# Reading substitutions in a PuuR minibinder

The target is the HTH-type transcriptional regulator PuuR from Bacillales: MDSELGNLIKSLRKEKRMTLKEVSEKTDLSISFLSQVERSLCSITLLSLRKISEALGVSPSYFFPDTIQVDEGIIRRASEKQTEHKSSFTYSDLSGNVTNPLFVPVLVTLLPGDKRGIPFSHEGQEFIYVIDGTLTIILNDNEYDLYTGDSIHLDSSRPHNWFNKTEEPTNFLFISAANSRD

The starting binder is: PTADEILAGFQPAFYIPVWAETMQFQRRTRGASDEFPEKDRRFKALIMKLFDLTEEQADAMLEIAQ

Here is the predicted structure of the unmutated complex.
């Protein structure tokens, strides 16, 4: 814990291009103390850690991600689900507390009676798995119906759209990942 | 106009991926202060480029995707 903490503090300070003097000035902690903390040569109080965290622009929890967050938010119970309601669809974020997530899983329900939309493109990939109902996919101006249990994995740069032209709700898992970073 | 009104014209097949990408960026610095405005500006520029959004639309999506 302590040796990893000192290394994390030093790595973040250098990433932010801050000197020990600058952190010292923001925290009222001596340069000597900060140097010893980074080298794991002395222990740190929770108060001092909070001051260092504020100077580096992070929450104190940044320094304990594996210990504090390992069990929290890995399993998302249905009772925790927060559903957002729009006039023609609902959606729920299924993400867990994963550091630097590579994709976002979303549970989507499209209400009945959509009309065919205009195809569009964007960077990234999309994956859809139909849980219930029928989803119509537009891909390069062709329509394809996906039924319960069907899936599609597409490069989003291809012109695409999806909609529910049926008289029943369509419920599906949607996963989006972009190629662009930073 | 509210963020919902600004985004009202988005079809679900466009809204959902824009929202998802915005959520992903906001989560990449878990534990970072919300008072880190240069990260917000960089994320705004990225989603504007990825989805060809106006600044008003990007601001609205950043407000909704918390």
């Amino acid at each position: 814990m302590d040796s990893e903490l000192g290394n994390l503090i030093k790595s973040l300070r250098k990433e932010k291009r801050m000197t020990l003097k600058e952190v010292s000035e923001k925290t009222d902690l001596s340069i000597s103390f900060l140097s010893q903390v980074e080298r794991s040569l002395c222990s740190i109080t929770l108060l001092s850690l909070r001051k260092i965290s504020e100077a580096l622009g992070v929450s104190p929890s940044y320094f304990f991600p594996d210990t504090i967050q390992v069990d929290e938010g890995i399993i998302r119970r249905a009772s925790e689900k927060q559903t957002e309601h729009k006039s023609s669809f609902t959606y729920s974020d299924l993400s867990g507390n994963v550091t630097n997530p590579l994709f976002v899983p979303v549970l989507v329900t499209l209400l009945p009676g959509d009309k065919r939309g205009i195809p569009f493109s964007h960077e990234g990939q999309e994956f859809i798995y139909v849980i219930d109902g029928t989803l119509t996919i537009i891909l390069n101006d062709n329509e394809y119906d996906l039924y319960t249990g069907d899936s599609i994995h597409l490069d989003s740069s291809r012109p695409h759209n999806w909609f529910n032209k049926t008289e029943e709700p369509t419920n599906f898992l949607f996963i989006s990942a972009a190629n662009s970073r930073d | 106009p509210t963020a919902d009104e600004i985004l009202a014209g988005f079809q679900p097949a466009f809204y959902i991926p824009v929202w998802a990408e915005t959520m992903q960026f906001q989560r990449r610095t878990r534990g970072a202060s919300d008072e880190f405005p240069e990260k917000d500006r960089r994320f705004k520029a990225l989603i504007m480029k990825l989805f060809d959004l106006t600044e008003e639309q990007a601001d609205a999506m950043l407000e909704i995707a918390q």

Every structure and binding effect described here is computed, not measured.

## The central helix and its supporting helix

Q: What does I16W do in the binder's central helix, helix 2?

A: It is predicted to impair binding severely. Ile16 nestles among the target's Phe89, Tyr91, Val108, Trp162 and Phe174, whereas the Trp16 variant cannot be placed reliably. This hydrophobic site probably lacks room for an indole ring. Ile16 stays.

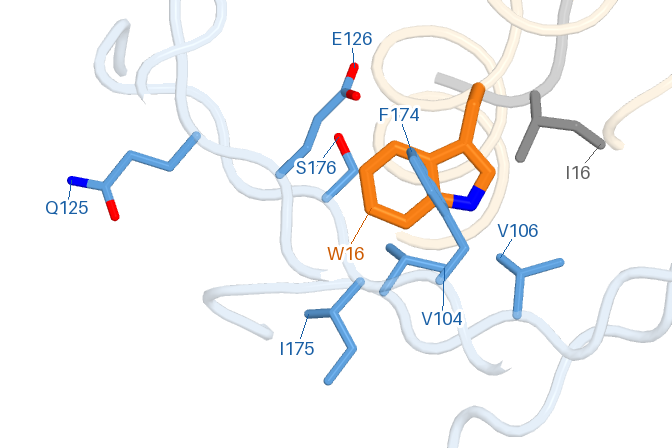
I16W overlaid on the parent's pose, with the old side chain gray, the new one orange, and target residues including Val106 and Phe174 blue. Dashes in these pictures mark polar contacts in a single prediction; only those that persist from model to model count as bonds in the text.

Q: What about S33G in a binder loop, together with L50Q in helix 3?

A: The pair is predicted to improve binding, and both substitutions enter the parent sequence. Neither residue at position 33 holds on to the target. Leu50 rests against the target's Glu123; Gln50 keeps that contact, reaches His122 and hydrogen-bonds to the Glu123 backbone. The amide plausibly helps, but its effect cannot be separated from the glycine's.

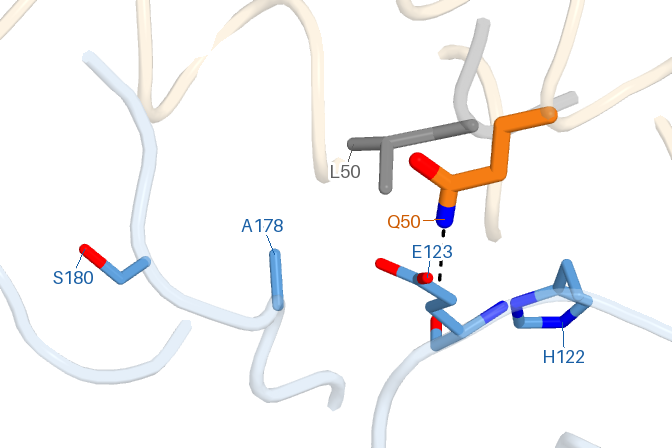
L50Q beside the target's His122 and Glu123.

Q: How do E21W and R27K, both in helix 2, affect the design?

A: Together they are predicted to improve binding, and both are carried forward. Glu21 touches only the target's Ala178, while Trp21 also covers Glu123 and Ser176, hydrogen-bonding to the serine. Lys27 preserves arginine's salt bridge to Asp93, hydrogen bond to Ser95 and contact with Pro101, and adds Val104. The binder shifts, bringing its Met23 against Val104 but losing hydrogen bonds to Lys86 and the Leu102 backbone. Either substitution, or both, could be responsible.

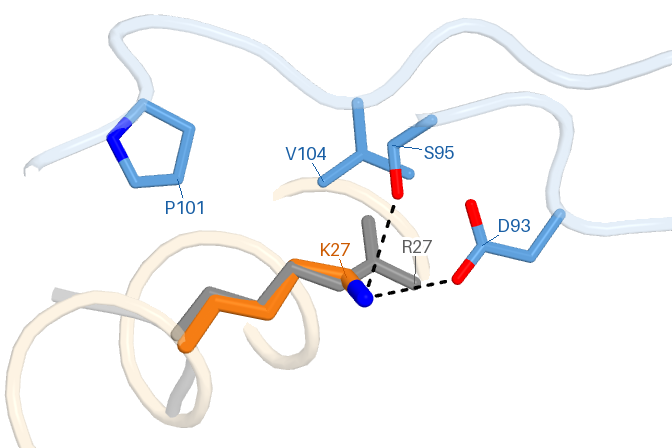
R27K near the target's Asp93, Ser95, Pro101 and Val104, with the old binder overlaid on the new pose.

Q: What happens with a smaller hydrophobic residue at position 21, W21L?

A: This variant is predicted to impair binding. Leu21 merely grazes the target's Ala178, giving up Glu123 and Ser176, and the binder moves. Tryptophan's broad ring and hydrogen-bonding NH seem to suit this partly polar patch, so Trp21 remains.

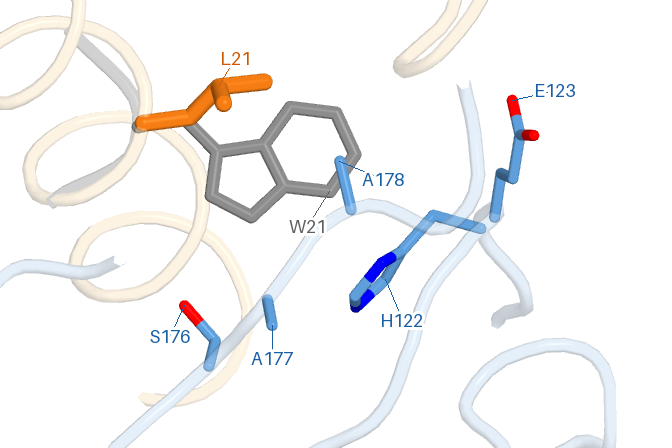
W21L beside the target's Glu123, Ser176 and Ala178.

Q: What follows from M23G in helix 2 plus L46V in helix 3?

A: The combination is predicted to impair binding and is dropped. Gly23 loses methionine's contact with the target's Val104, and Val46 loses leucine's light touch on Glu123 and Ser180. As the binder resettles, its Tyr15 stops hydrogen-bonding to Tyr91. Lost packing may matter, as may glycine's tendency to loosen helices, but neither substitution is tested alone.

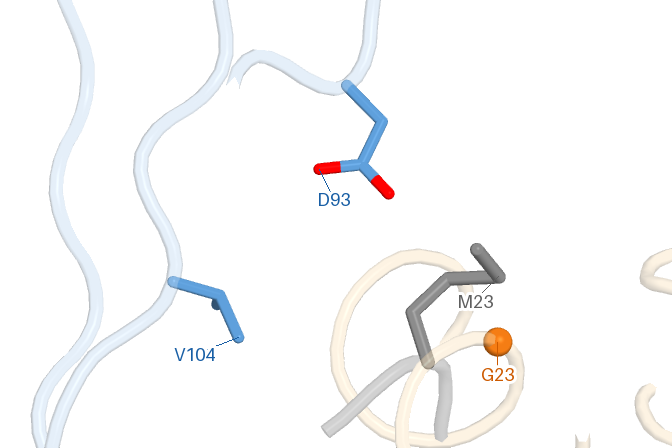
M23G near the target's Asp93 and Val104.

Q: How does K27R fare alongside E35R in helix 3?

A: A large impairment of binding is predicted, and the parent sequence stands. Of lysine's target partners, Arg27 retains only Pro101, while Arg35 loses glutamate's contact with the target's Leu47. In the altered pose, the binder's Trp21 also leaves Ser176. Arg27 does pair with Asp93 in the starting design, so the trouble may lie with Arg35 or the changed surroundings.

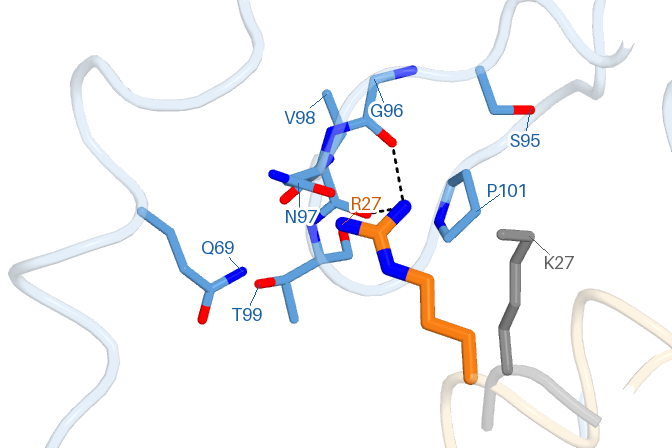
K27R near the target's Ser95, Asn97 and Pro101.

Q: What if neighbours in helix 3 change together, as Q50H and F51Q?

A: They are predicted to impair binding greatly, and neither is kept. His50 only brushes the target's Glu123, without glutamine's backbone hydrogen bond, and Gln51 scarcely reaches His122, where Phe51 sits. The binder shifts, and its Ile16 loses Tyr91 and Val106. These two positions may jointly help seat the central helix.

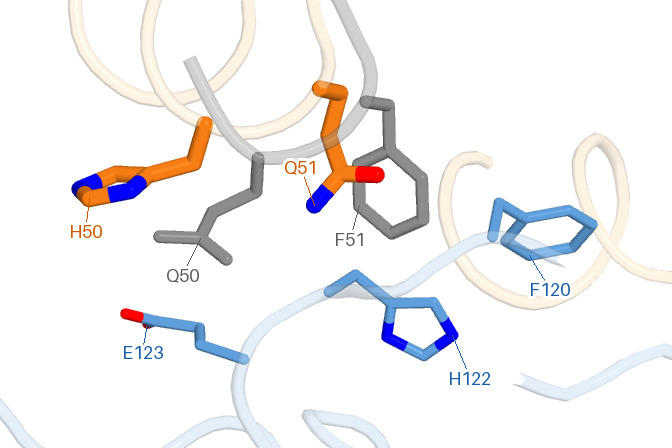
Q50H and F51Q beside the target's Phe120, His122 and Glu123.

## Around the start of the central helix

Q: What is the effect of A13S in helix 2 with R30K in the following loop?

A: Predicted binding is essentially unchanged. Like alanine, Ser13 lies against the target's Phe120 and Trp162, and its contact with Asn161 becomes a hydrogen bond. Position 30 has no lasting target contact either way, and the binder's Pro12 loses Trp162. An added hydrogen bond need not pay, perhaps because it replaces bonds to water. Neither substitution is retained.

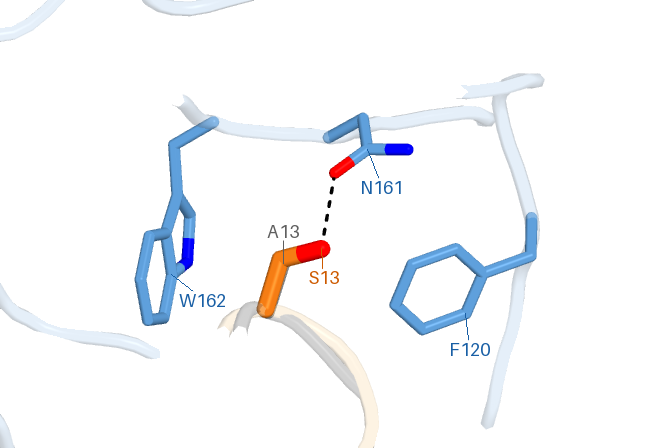
A13S among the target's Phe120, Asn161 and Trp162.

Q: What does F10R do in the loop before helix 2?

A: It is predicted to impair binding sharply, so Phe10 stays. Phenylalanine skims the target's Phe89, and arginine skims Ser87, Ser88 and Phe89. However, the binder moves: its Asp4 loses a salt bridge to Lys86, and its Trp21 leaves Glu123 and Ala178. A positive charge near the target's Lys86 may disturb the fit.

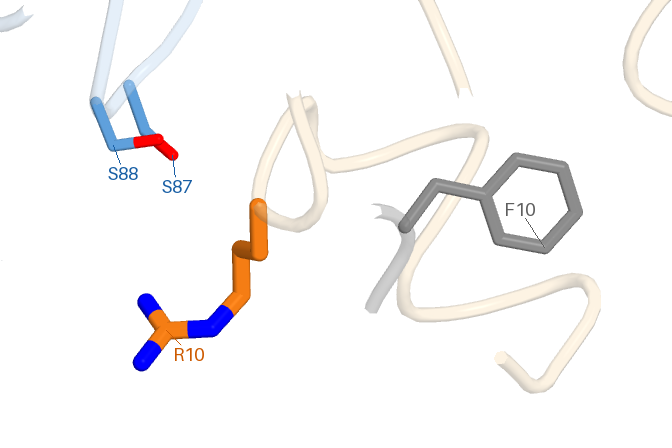
F10R near the target's Ser87 and Ser88, with the old binder overlaid on the new pose.

Q: And adding a hydroxyl in helix 2, with F14Y?

A: Binding is predicted to stay about the same. Either ring leans on the target's Phe120, and the hydroxyl finds no new partner. The parent sequence keeps Phe14.

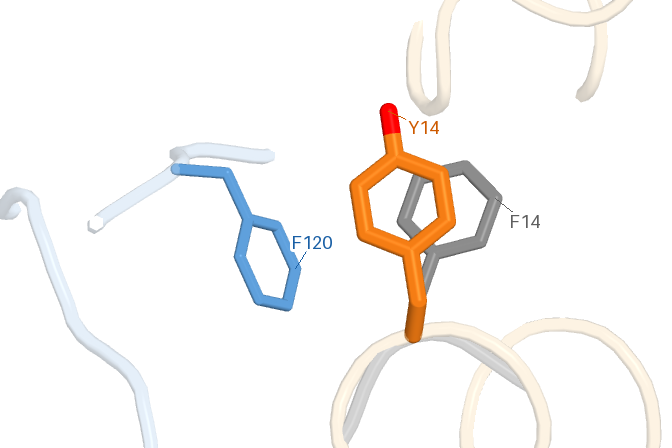
F14Y beside the target's Phe120.

## The outer stretch of helix 3

Q: How does the binder respond to P37N?

A: Little change in binding is predicted, and Pro37 remains. Its faint contact with the target's Asp28 disappears with asparagine, as does a hydrogen bond from the binder's Arg28 to the target's Pro101 backbone. Neither appears decisive here.

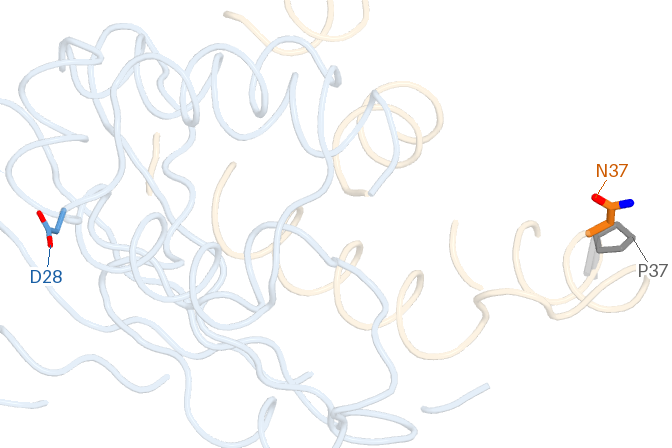
P37N near the target's Asp28.

Q: What comes of reversing a charge with D40K?

A: This substitution is predicted to improve binding and joins the parent sequence. Neither Asp40 nor Lys40 touches the target consistently, so contacts do not explain the result. Longer-range electrostatics or an effect on the binder's own fold are possibilities.

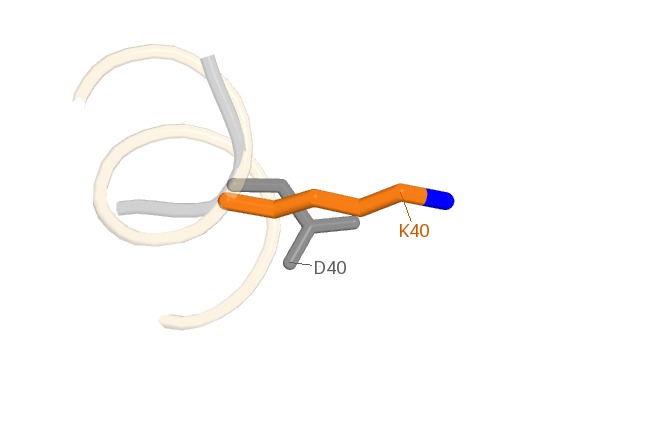
D40K, with no target residue close enough to draw.

## Helix 1 and the adjoining loop

Q: What does removing a charge from helix 1, with D4Q, do?

A: It leaves predicted binding much as before. Asp4 forms a salt bridge with the target's Lys86, which Gln4 hardly reaches. The bridge therefore seems dispensable, and its loss alone is unlikely to explain F10R. Asp4 is retained.

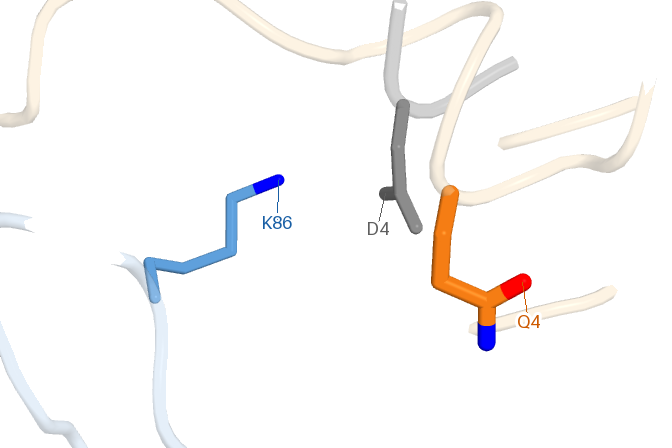
D4Q beside the target's Lys86.

Q: How does a small branched residue fare in the loop, as F10V?

A: No appreciable effect on binding is predicted, and Phe10 stays. In this parent sequence, neither residue makes lasting target contact. That suggests F10R suffers from introducing arginine more than from removing the ring.

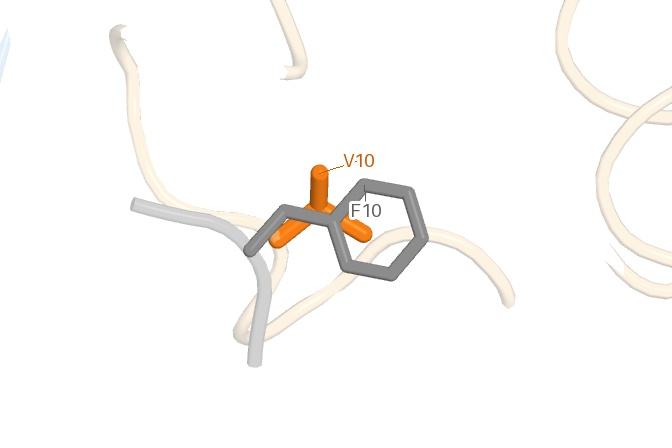
F10V, with no target residue near enough to show.

Q: What about Q11Y in the same loop?

A: The variant is predicted to bind about as well as the parent sequence, which keeps Gln11. Tyrosine trades a hydrogen bond to the target's Asn161 for packing against Gly117. Elsewhere, the binder's Phe51 gains Phe120 as Ala13 loses it, and Trp21 loses its packing against Ser176. These changes may roughly cancel.

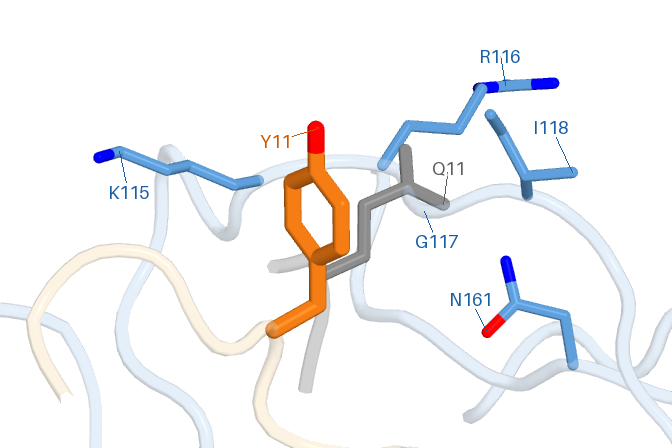
Q11Y near the target's Gly117, Ile118 and Asn161.

## The whole interface

The best design carries E21W, R27K, S33G, D40K and L50Q, which together are predicted to improve binding greatly over the start.

Its sequence is: PTADEILAGFQPAFYIPVWAWTMQFQKRTRGAGDEFPEKKRRFKALIMKQFDLTEEQADAMLEIAQ

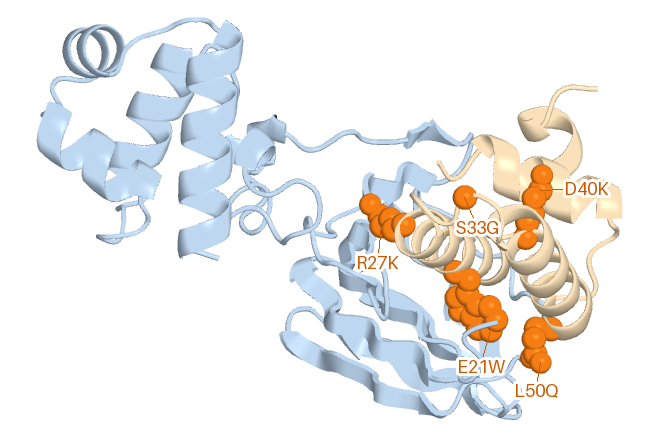
The final complex, with the target pale blue, the binder pale orange and side chains that differ from the start as orange spheres.

The predictions favor a helix laid across PuuR's strands, with a medium-sized hydrophobic residue, Ile16, at its centre and Pro12, Tyr15 and Trp19 packed around it. They prefer tryptophan to leucine at position 21, beside the target's Ser176. On evidence from paired substitutions, they also favor Met23 against the target's Val104, Lys27 against Asp93, Gln50 at the Glu123 backbone and Phe51 against His122. Away from the contact surface, lysine is preferred to aspartate at position 40.

Binder positions 4, 11, 13, 14, 30 and 37 tolerate the alternatives tried, and position 10 accepts valine. The predictions argue against tryptophan's bulk at 16, arginine at 10, arginines at both 27 and 35, shortening 23 and 46 together, and replacing the amide and aromatic pair at 50 and 51.